Substitutions in a Nanobody Against Fumarate Hydratase: A Worked Example

The target was fumarate hydratase, an enzyme of the citric acid cycle, in the form of a chain that may be only one domain of the protein. The binder was a nanobody, a single antibody domain that meets its target mainly through three loops, CDR1, CDR2 and CDR3. Both the interfaces and the binding effects described here were predicted by computation from modelled structures; none was measured. Residues are numbered sequentially along each chain, not by an antibody scheme.

Target sequence: MSAPDPYEPMFSALCREVGYCLHAKGQKKVIEALPKGLDAAVRAVFAAEGVDEPNAPGDVKRAVRECLKANLPAA
Starting nanobody: QVQLQESGGGLVQAGGSLRLSCAASGTSLSFYAMGWYRQAPGKEREFVATINRRGTTDYADSVKGRFTISRDNAKNTVYLQMNSLKPEDTAVYYCAVRLGRGLRDVNSVSYWGQGTQVTVSS

Backbone model:
């Protein structure tokens, strides 16, 4: 078993609560996007899932955004 | 704006088969997990089957091995193939688009379809 990843709870919640289950490569892209802002991280989630973010319904965008926001590791 | 329309229900004898379809408009199903749920008279709406965006499926124990969920994102449609039907399968069947939080959970559905009646006679 590997050491706890501070982002694992965030990605677990995204998969369980929103249904967006990212591969490790996609998770890295989301982590890299977080310093650029939450909107950049949301775009990275959709890019990792291979869906067209501009056309994503508002409820889906909001659910992803709120899940990431609620589960950010402590600063 | 999002509309889900089920079809393919009807009356069938026990042991028979039906194929339900659910066509979506107003959104792309590729953004959602999909599910089928059913409600028999006097009972709560219950989980039947789900399929996530990557095609992974899950089934209620009562239908496992007899029902198959599938999706065709290019046609914006989800299907439920129902084989070896039993009188206990009689219900209104609803398709649903959903986000996560326990894909079996009826309370987290984003949009419901209109429902289609399936009646299985003995």
């Amino acid at each position: 078993m590997s050491a706890p990843d501070p982002y694992e709870p965030m990605f677990s919640a995204l998969c369980r609560e929103v249904g967006y289950c990212l591969h490790a490569k996609g998770q890295k892209k989301v982590i890299e996007a977080l310093p650029k802002g939450l909107d950049a991280a949301v775009r990275a989630v959709f890019a990792a899932e291979g869906v067209d973010e501009p056309n994503a319904p508002g409820d889906v965008k909001r659910a992803v955004r709120e899940c990431l926001k609620a589960n950010l590791p402590a600063a | 704006q999002v509309q889900l329309q089920e079809s393919g229900g009807g009356l069938v004898q026990a042991g028979g088969s039906l194929r339900l379809s659910c066509a979506a408009s107003g959104t792309s199903l590729s953004f959602y997990a999909m599910g089928w749920y059913r409600q028999a008279p006097g009972k709560e709406r219950e989980f039947v089957a789900t399929i996530n965006r990557r095609g992974t499926t899950d089934y209620a124990d009562s239908v496992k091995g007899r029902f198959t969920i599938s999706r065709d994102n290019a046609k914006n449609t989800v299907y439920l193939q129902m084989n070896s039907l039993k009188p206990e399968d009689t219900a209104v069947y609803y398709c649903a688009v959903r986000l996560g939080r326990g894909l079996r959970d009826v309370n987290s559905v984003s949009y419901w379809g209109q429902g289609t009646q399936v009646t299985v006679s003995s």

In the starting design, all three loops touched the target. In CDR1, Phe31 lay against target residues Val51, Asn55, Ala56 and Pro57, while its backbone hydrogen-bonded to target Tyr20. Its neighbor Tyr32 rested on Pro57 and Val60 and hydrogen-bonded to Asp59. In CDR2, Arg53 and Arg54 both formed salt bridges with target Glu49; Arg53 also covered Tyr20, and Arg54 reached His23. In CDR3, Leu99 sat on Val60, and the backbones of Gly100 and Arg101 paired with the target backbone between Arg16 and Val18. This design was the first template, and each candidate below was compared with the template of its moment.

The first candidate combined Arg54 to Val in CDR2 with Leu99 to Tyr in CDR3. In this variant, the interaction with the target was predicted to be greatly weakened, so the template was kept. Arg54 had offered a positive charge to target Glu49, and valine has none to offer, which may account for part of the loss. Neither new side chain could be placed reliably, and the two effects cannot be separated.

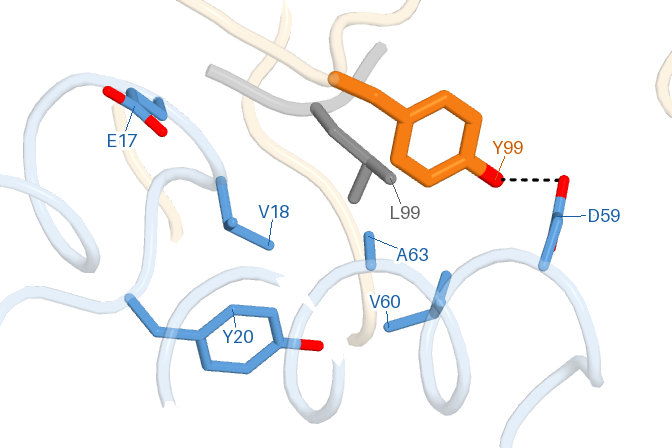
Leu99 to Tyr, with the old side chain in gray, the new one in orange and target residues including Val18, Asp59 and Val60 in blue. Dashes in these pictures mark polar contacts in a single prediction; a bond that most other predictions lack is treated as absent in the text.

The next candidate carried one substitution, Tyr32 to His in CDR1. With this change, affinity for the target would probably fall sharply, and the template stood. Tyr32 had joined an aromatic ring on Pro57 and Val60 to a hydrogen bond with Asp59. Histidine is smaller and more polar, so it probably suited the nonpolar part of that surface less well, although its own position was modelled without confidence.

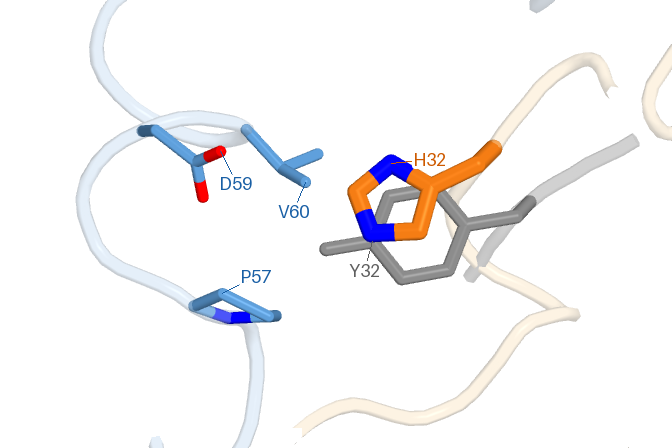
Tyr32 to His, beside target residues Pro57, Asp59 and Val60.

Ser30 to Glu and Phe31 to Val came next, side by side in CDR1. Compared with the template, the pair was predicted to reduce affinity for the target by a wide margin, and it was not adopted. Ser30 had made only slight contact with target Val51, whereas Phe31 covered several residues. Valine has a much smaller side chain than phenylalanine, a plausible source of loss, but the new contacts were uncertain and the added negative charge may also have mattered.

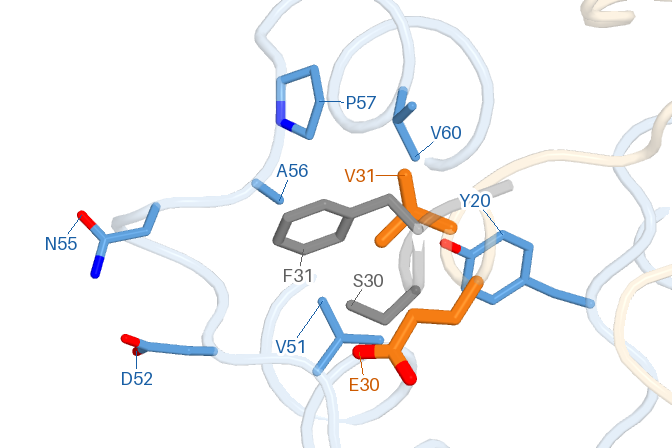
Ser30 to Glu and Phe31 to Val, near target residues Val51, Asn55, Ala56 and Pro57.

Another CDR1 candidate paired Phe31 to Leu with Tyr32 to Phe. In this variant, the interaction was predicted to be much weaker, and the template did not change. Leucine is nonpolar like phenylalanine but lacks the ring; phenylalanine at position 32 keeps the ring but lacks the hydroxyl, and so cannot replace the side-chain hydrogen bond to target Asp59. Either loss could have contributed, and no dependable new contacts were available to decide between them.

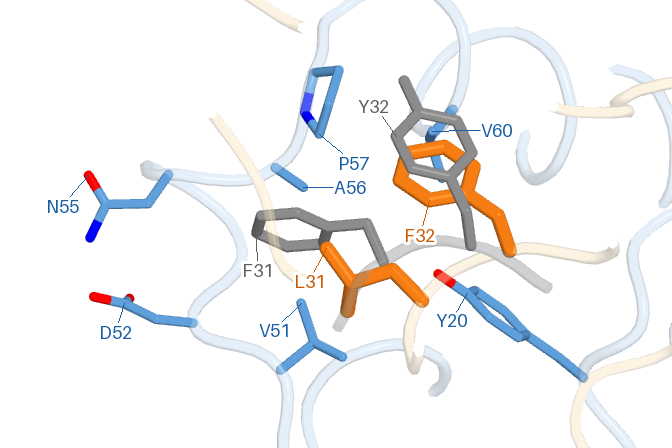
Phe31 to Leu and Tyr32 to Phe, near target residues Tyr20, Pro57, Asp59 and Val60.

Tyr32 to His was then tried again, this time with Tyr111 to Leu in CDR3. With both changes, affinity would probably drop steeply, and the template was retained. Tyr111 had only grazed target Asp59. The histidine had already been predicted to be very costly alone, so it probably accounted for much of the result; what the leucine added is unknown, since neither replacement was placed with confidence.

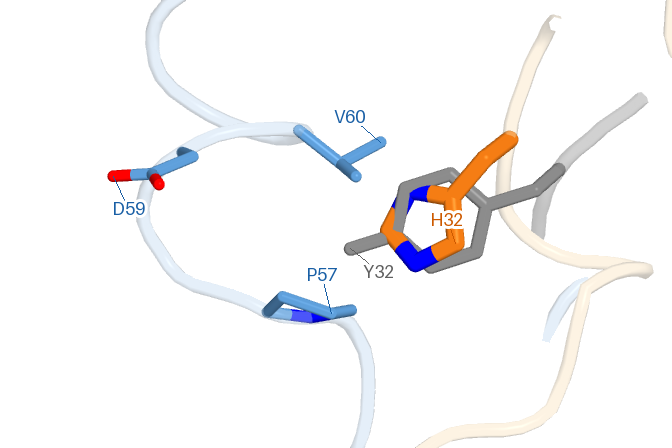
Tyr32 to His, beside target residues Pro57, Asp59 and Val60.

A single CDR3 substitution followed, Gly100 to Trp. Compared with the template, it was predicted to reduce affinity for the target, and it was set aside. Gly100 had met target Glu17 and Val18 through its backbone alone. Tryptophan puts the largest natural side chain where there had been none, and the likeliest difficulty was finding room for it, though its modelled position was not reliable.

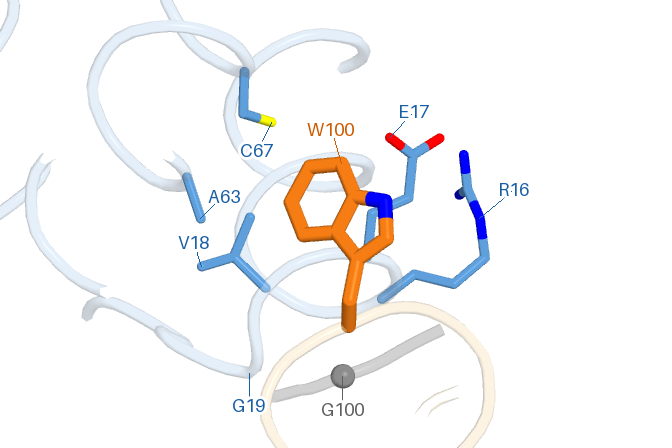
Gly100 to Trp, laid onto the earlier design's pose, near target residues Arg16, Glu17 and Val18.

Attention returned to CDR2 with Arg54 to Tyr, made alone. In this variant, the interaction with the target was predicted to be strengthened, and tyrosine at 54 entered the template. The salt bridge to Glu49 and the contacts with His23 were gone. In their place, the Tyr54 side chain hydrogen-bonded to Glu49 and to the backbone of Cys21, and lay against both residues. A side chain that is both aromatic and able to hydrogen-bond seems to have suited this mixed surface better than a charged, flexible one.

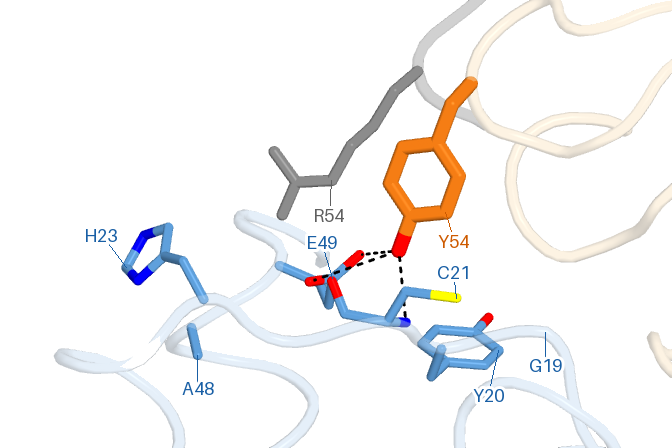
Arg54 to Tyr, near target residues Cys21, His23 and Glu49.

On this new template, Phe31 to Val was combined with Gly100 to Lys. With the pair in place, affinity would probably decrease greatly, and neither change was kept. Val31 held the backbone hydrogen bond to target Tyr20 and touched Val51, Pro57 and Val60, but lost Asn55 and Ala56. Lys100 lost the backbone pairing with Val18 and made only slight contact with Glu17. The smaller side chain at 31 and the lost pairing at 100 are both reasonable suspects.

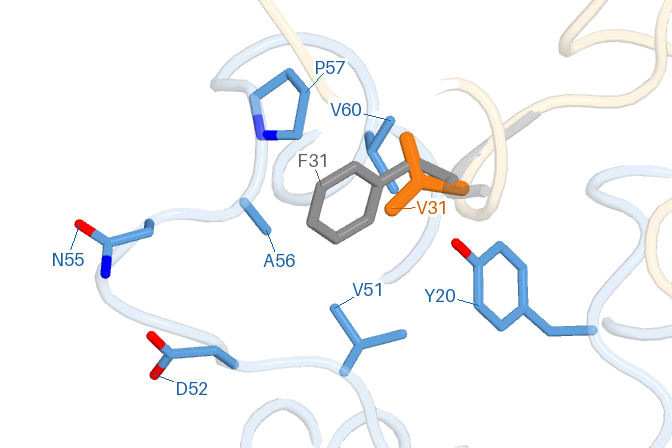
Phe31 to Val, near target residues Tyr20, Val51, Asn55, Ala56 and Pro57.

The following candidate joined Tyr54 to Phe with Leu99 to His. Compared with the template, it was predicted to reduce affinity severely, and the template remained. Phenylalanine keeps the ring of tyrosine but has no hydroxyl with which to bond to Glu49 or the Cys21 backbone. Meanwhile, histidine is more polar than the leucine that had rested on target Val18 and Val60. The new contacts were too uncertain to divide the blame.

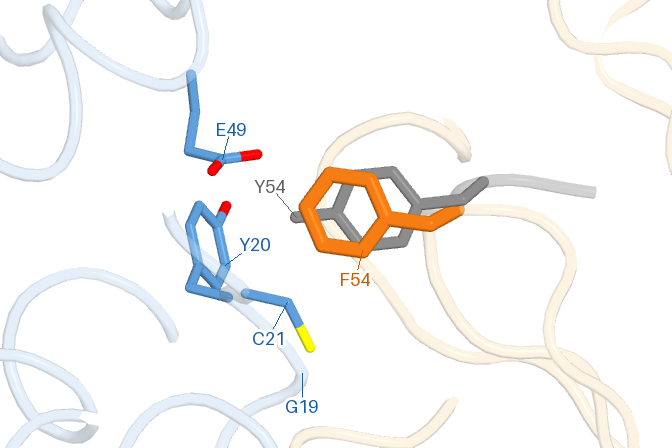
Tyr54 to Phe, near target residues Tyr20, Cys21 and Glu49.

Tyr54 to Asn was tested together with Ser110 to Lys in CDR3. In this variant, the interaction was predicted to be far weaker, and the template was unchanged. Lys110 formed a salt bridge with target Asp59, and Leu99 gained contacts with Asp59 and Ala63. Against that, Asn54 touched only Cys21 and lost both hydrogen bonds, and Gly100 lost its pairing with Val18. The new salt bridge evidently did not make up for the rest, perhaps because asparagine is too small to replace tyrosine.

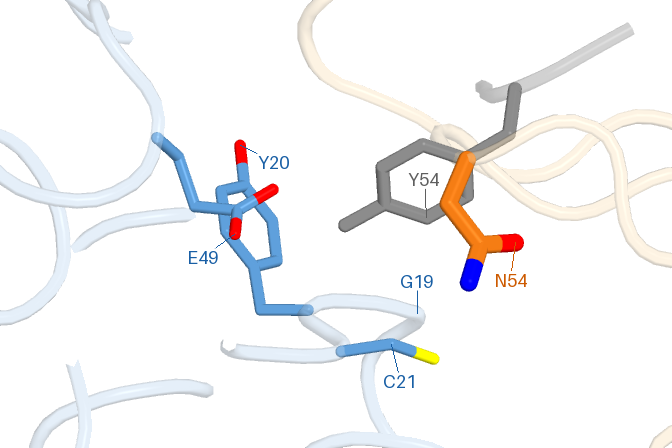
Tyr54 to Asn, near target residues Tyr20, Cys21 and Glu49.

Thr27 to Met and Phe31 to Ile were introduced together in CDR1. With these changes, affinity for the target would probably decrease, and they were not carried forward. Met27 gained contact with target Pro57. Ile31 kept the backbone hydrogen bond to Tyr20 and reached Val60, but no longer touched Asn55 or Ala56, and Tyr32 lost its contact with Asp59. Replacing a flat ring with a branched chain may have cost more than the methionine returned.

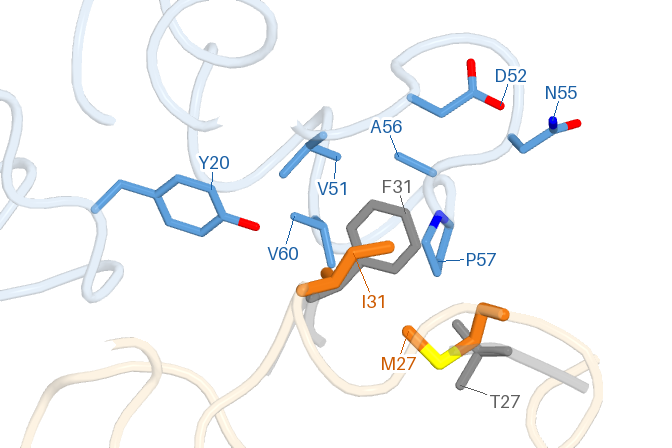
Thr27 to Met and Phe31 to Ile, near target residues Val51, Asn55, Ala56, Pro57 and Val60.

Arg101 to Ser was made alone in CDR3. Compared with the template, it was predicted to preserve affinity for the target, and with no gain to show, the template kept its arginine. The backbone pairing with target Arg16 survived. The serine side chain added a hydrogen bond to the Arg16 backbone, while the arginine's contact with Glu17 disappeared. The unchanged backbone pairing probably explains why so large a change in side chain mattered so little.

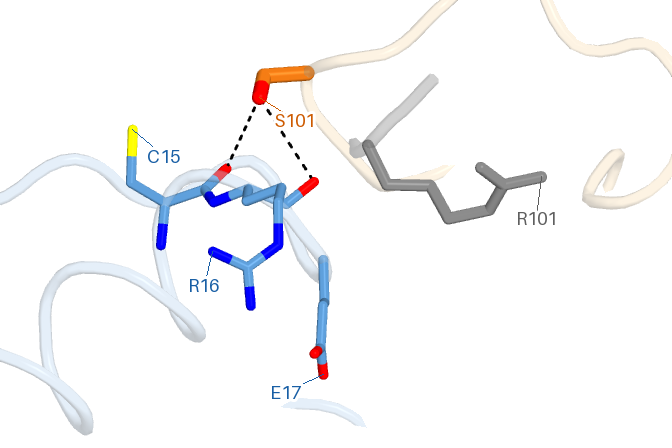
Arg101 to Ser, near target residues Cys15, Arg16 and Glu17.

Gly100 to Arg then appeared with Tyr111 to Ile. In this variant, the interaction with the target was predicted to be weakened, and the template held. Arg100 formed a salt bridge with target Glu66, as opposite charges can, and Leu99 gained contact with Asp59. However, the backbone pairing with Val18 was lost, as was the slight touch of residue 111 on Asp59. The new charge pair seems not to have repaid those losses.

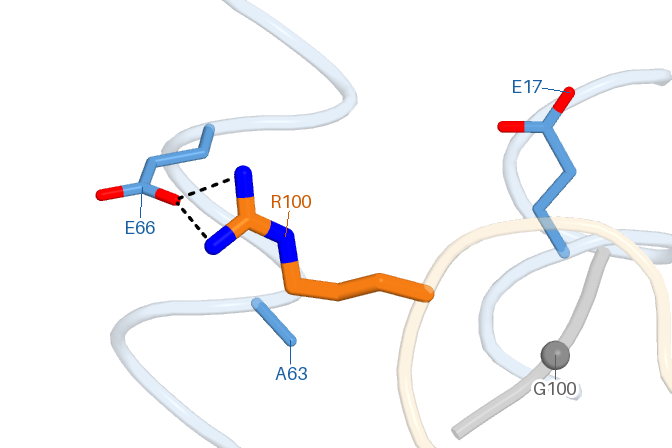
Gly100 to Arg, with the old binder laid onto the new pose, near target residues Glu17, Ala63 and Glu66.

Leu99 to Val and Gly100 to Ser altered neighboring CDR3 positions. With both, affinity would probably decrease, and the template was left alone. Val99 still lay on target Val60 but exchanged Val18 for Asp59, a poorer partner for a nonpolar side chain. Ser100 lost the backbone pairing with Val18 and only brushed Glu17. The contributions of the two remain entangled.

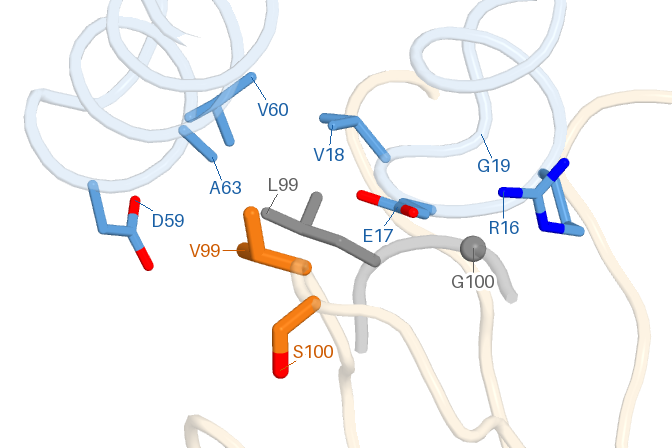
Leu99 to Val and Gly100 to Ser, near target residues Glu17, Val18, Asp59 and Val60.

Thr27 to Leu was paired with Tyr54 to Trp. Compared with the template, this candidate was predicted to reduce affinity drastically, and it was dropped. Tryptophan is aromatic but bulkier than tyrosine and has no hydroxyl, so it may not have fitted or bonded as Tyr54 did beside target Cys21 and Glu49. Its placement was unreliable, as was that of Leu27.

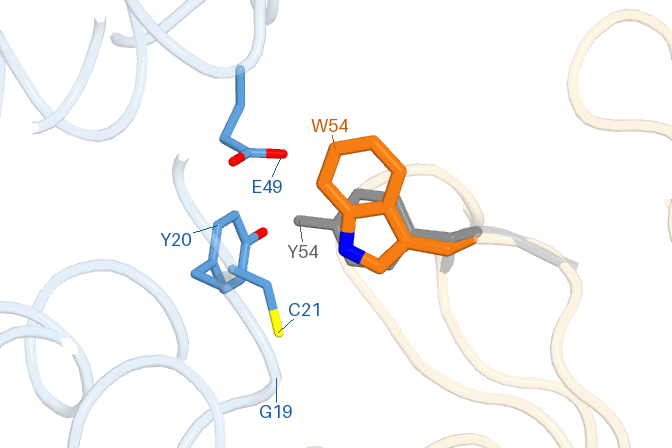
Tyr54 to Trp, near target residues Tyr20, Cys21 and Glu49.

Ser28 to Asp in CDR1 and Val106 to Glu in CDR3 came as a pair. In this variant, the interaction was predicted to be strengthened, and both substitutions joined the template. Neither position had steady contact with the target before or after. Both changes add negative charge, but the contacts do not explain the gain, nor show which substitution mattered.

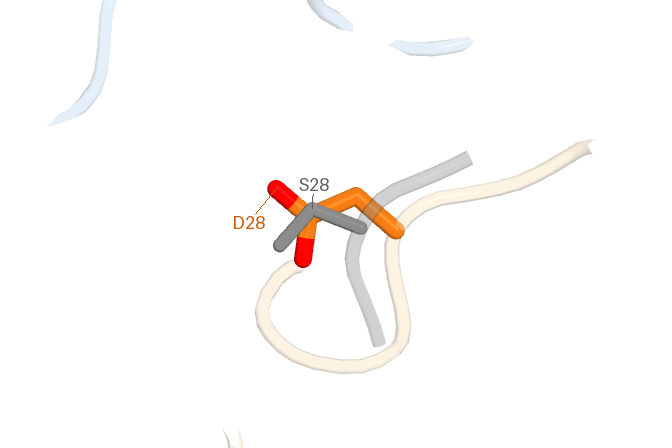
Ser28 to Asp, with no target residue close enough to be drawn.

Asn107 to Ser and Ser108 to Lys were made next to each other in CDR3. With both, affinity for the target would probably increase, and both were adopted. Ser107 made no steady contact, as Asn107 had made none. Lys108 came just within reach of target Glu17, where its opposite charge may have helped, but so light a contact is thin evidence, and the pair was never separated.

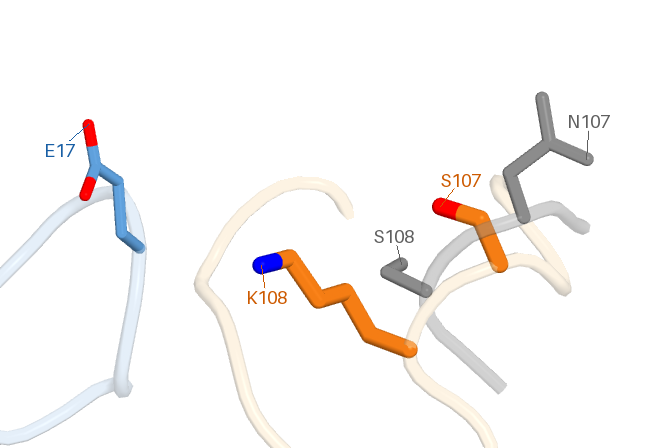
Asn107 to Ser and Ser108 to Lys, near target residue Glu17.

That last template was the best design overall, with a predicted affinity far above that of the starting nanobody. It carried Arg54 to Tyr, Ser28 to Asp, Val106 to Glu, Asn107 to Ser and Ser108 to Lys.

Final nanobody: QVQLQESGGGLVQAGGSLRLSCAASGTDLSFYAMGWYRQAPGKEREFVATINRYGTTDYADSVKGRFTISRDNAKNTVYLQMNSLKPEDTAVYYCAVRLGRGLRDESKVSYWGQGTQVTVSS

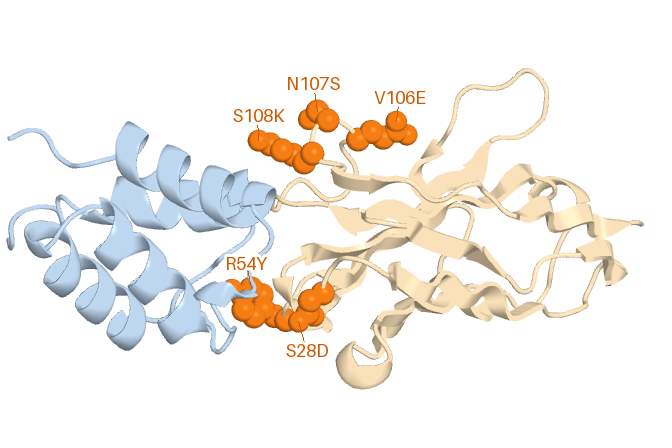
The whole final complex, with the target in pale blue, the binder in pale orange and the side chains that differ from the start as orange spheres.

For this target, the predictions favor a binder that keeps an aromatic side chain at each of three positions. At 54, tyrosine serves best, with a ring against target Cys21 and Glu49 and a hydroxyl for hydrogen bonds; arginine was weaker in a direct comparison, while valine, phenylalanine, asparagine and tryptophan all fared badly in company with other changes. At 32, tyrosine suits Pro57, Val60 and Asp59, and histidine alone was predicted to be very costly. At 31, phenylalanine is favored over valine, leucine and isoleucine for the surface around Val51 to Pro57, though none of these was tested alone.

In CDR3, the predictions favor leucine at 99, against Val18 and Val60, with the caution that its replacements always came with other changes. Glycine is favored at 100: tryptophan was unfavorable alone, and the lysine, arginine and serine variants, each combined with another change, all lost the backbone pairing with Val18. Position 101 appears tolerant, at least of serine. What to avoid, then, is trimming the aromatic contacts, adding a side chain at 100, or counting on a new salt bridge to pay for lost contacts elsewhere. The favorable pairs at 28 with 106 and 107 with 108 suggest that positions at the margin also deserve testing, even when the contacts cannot say why.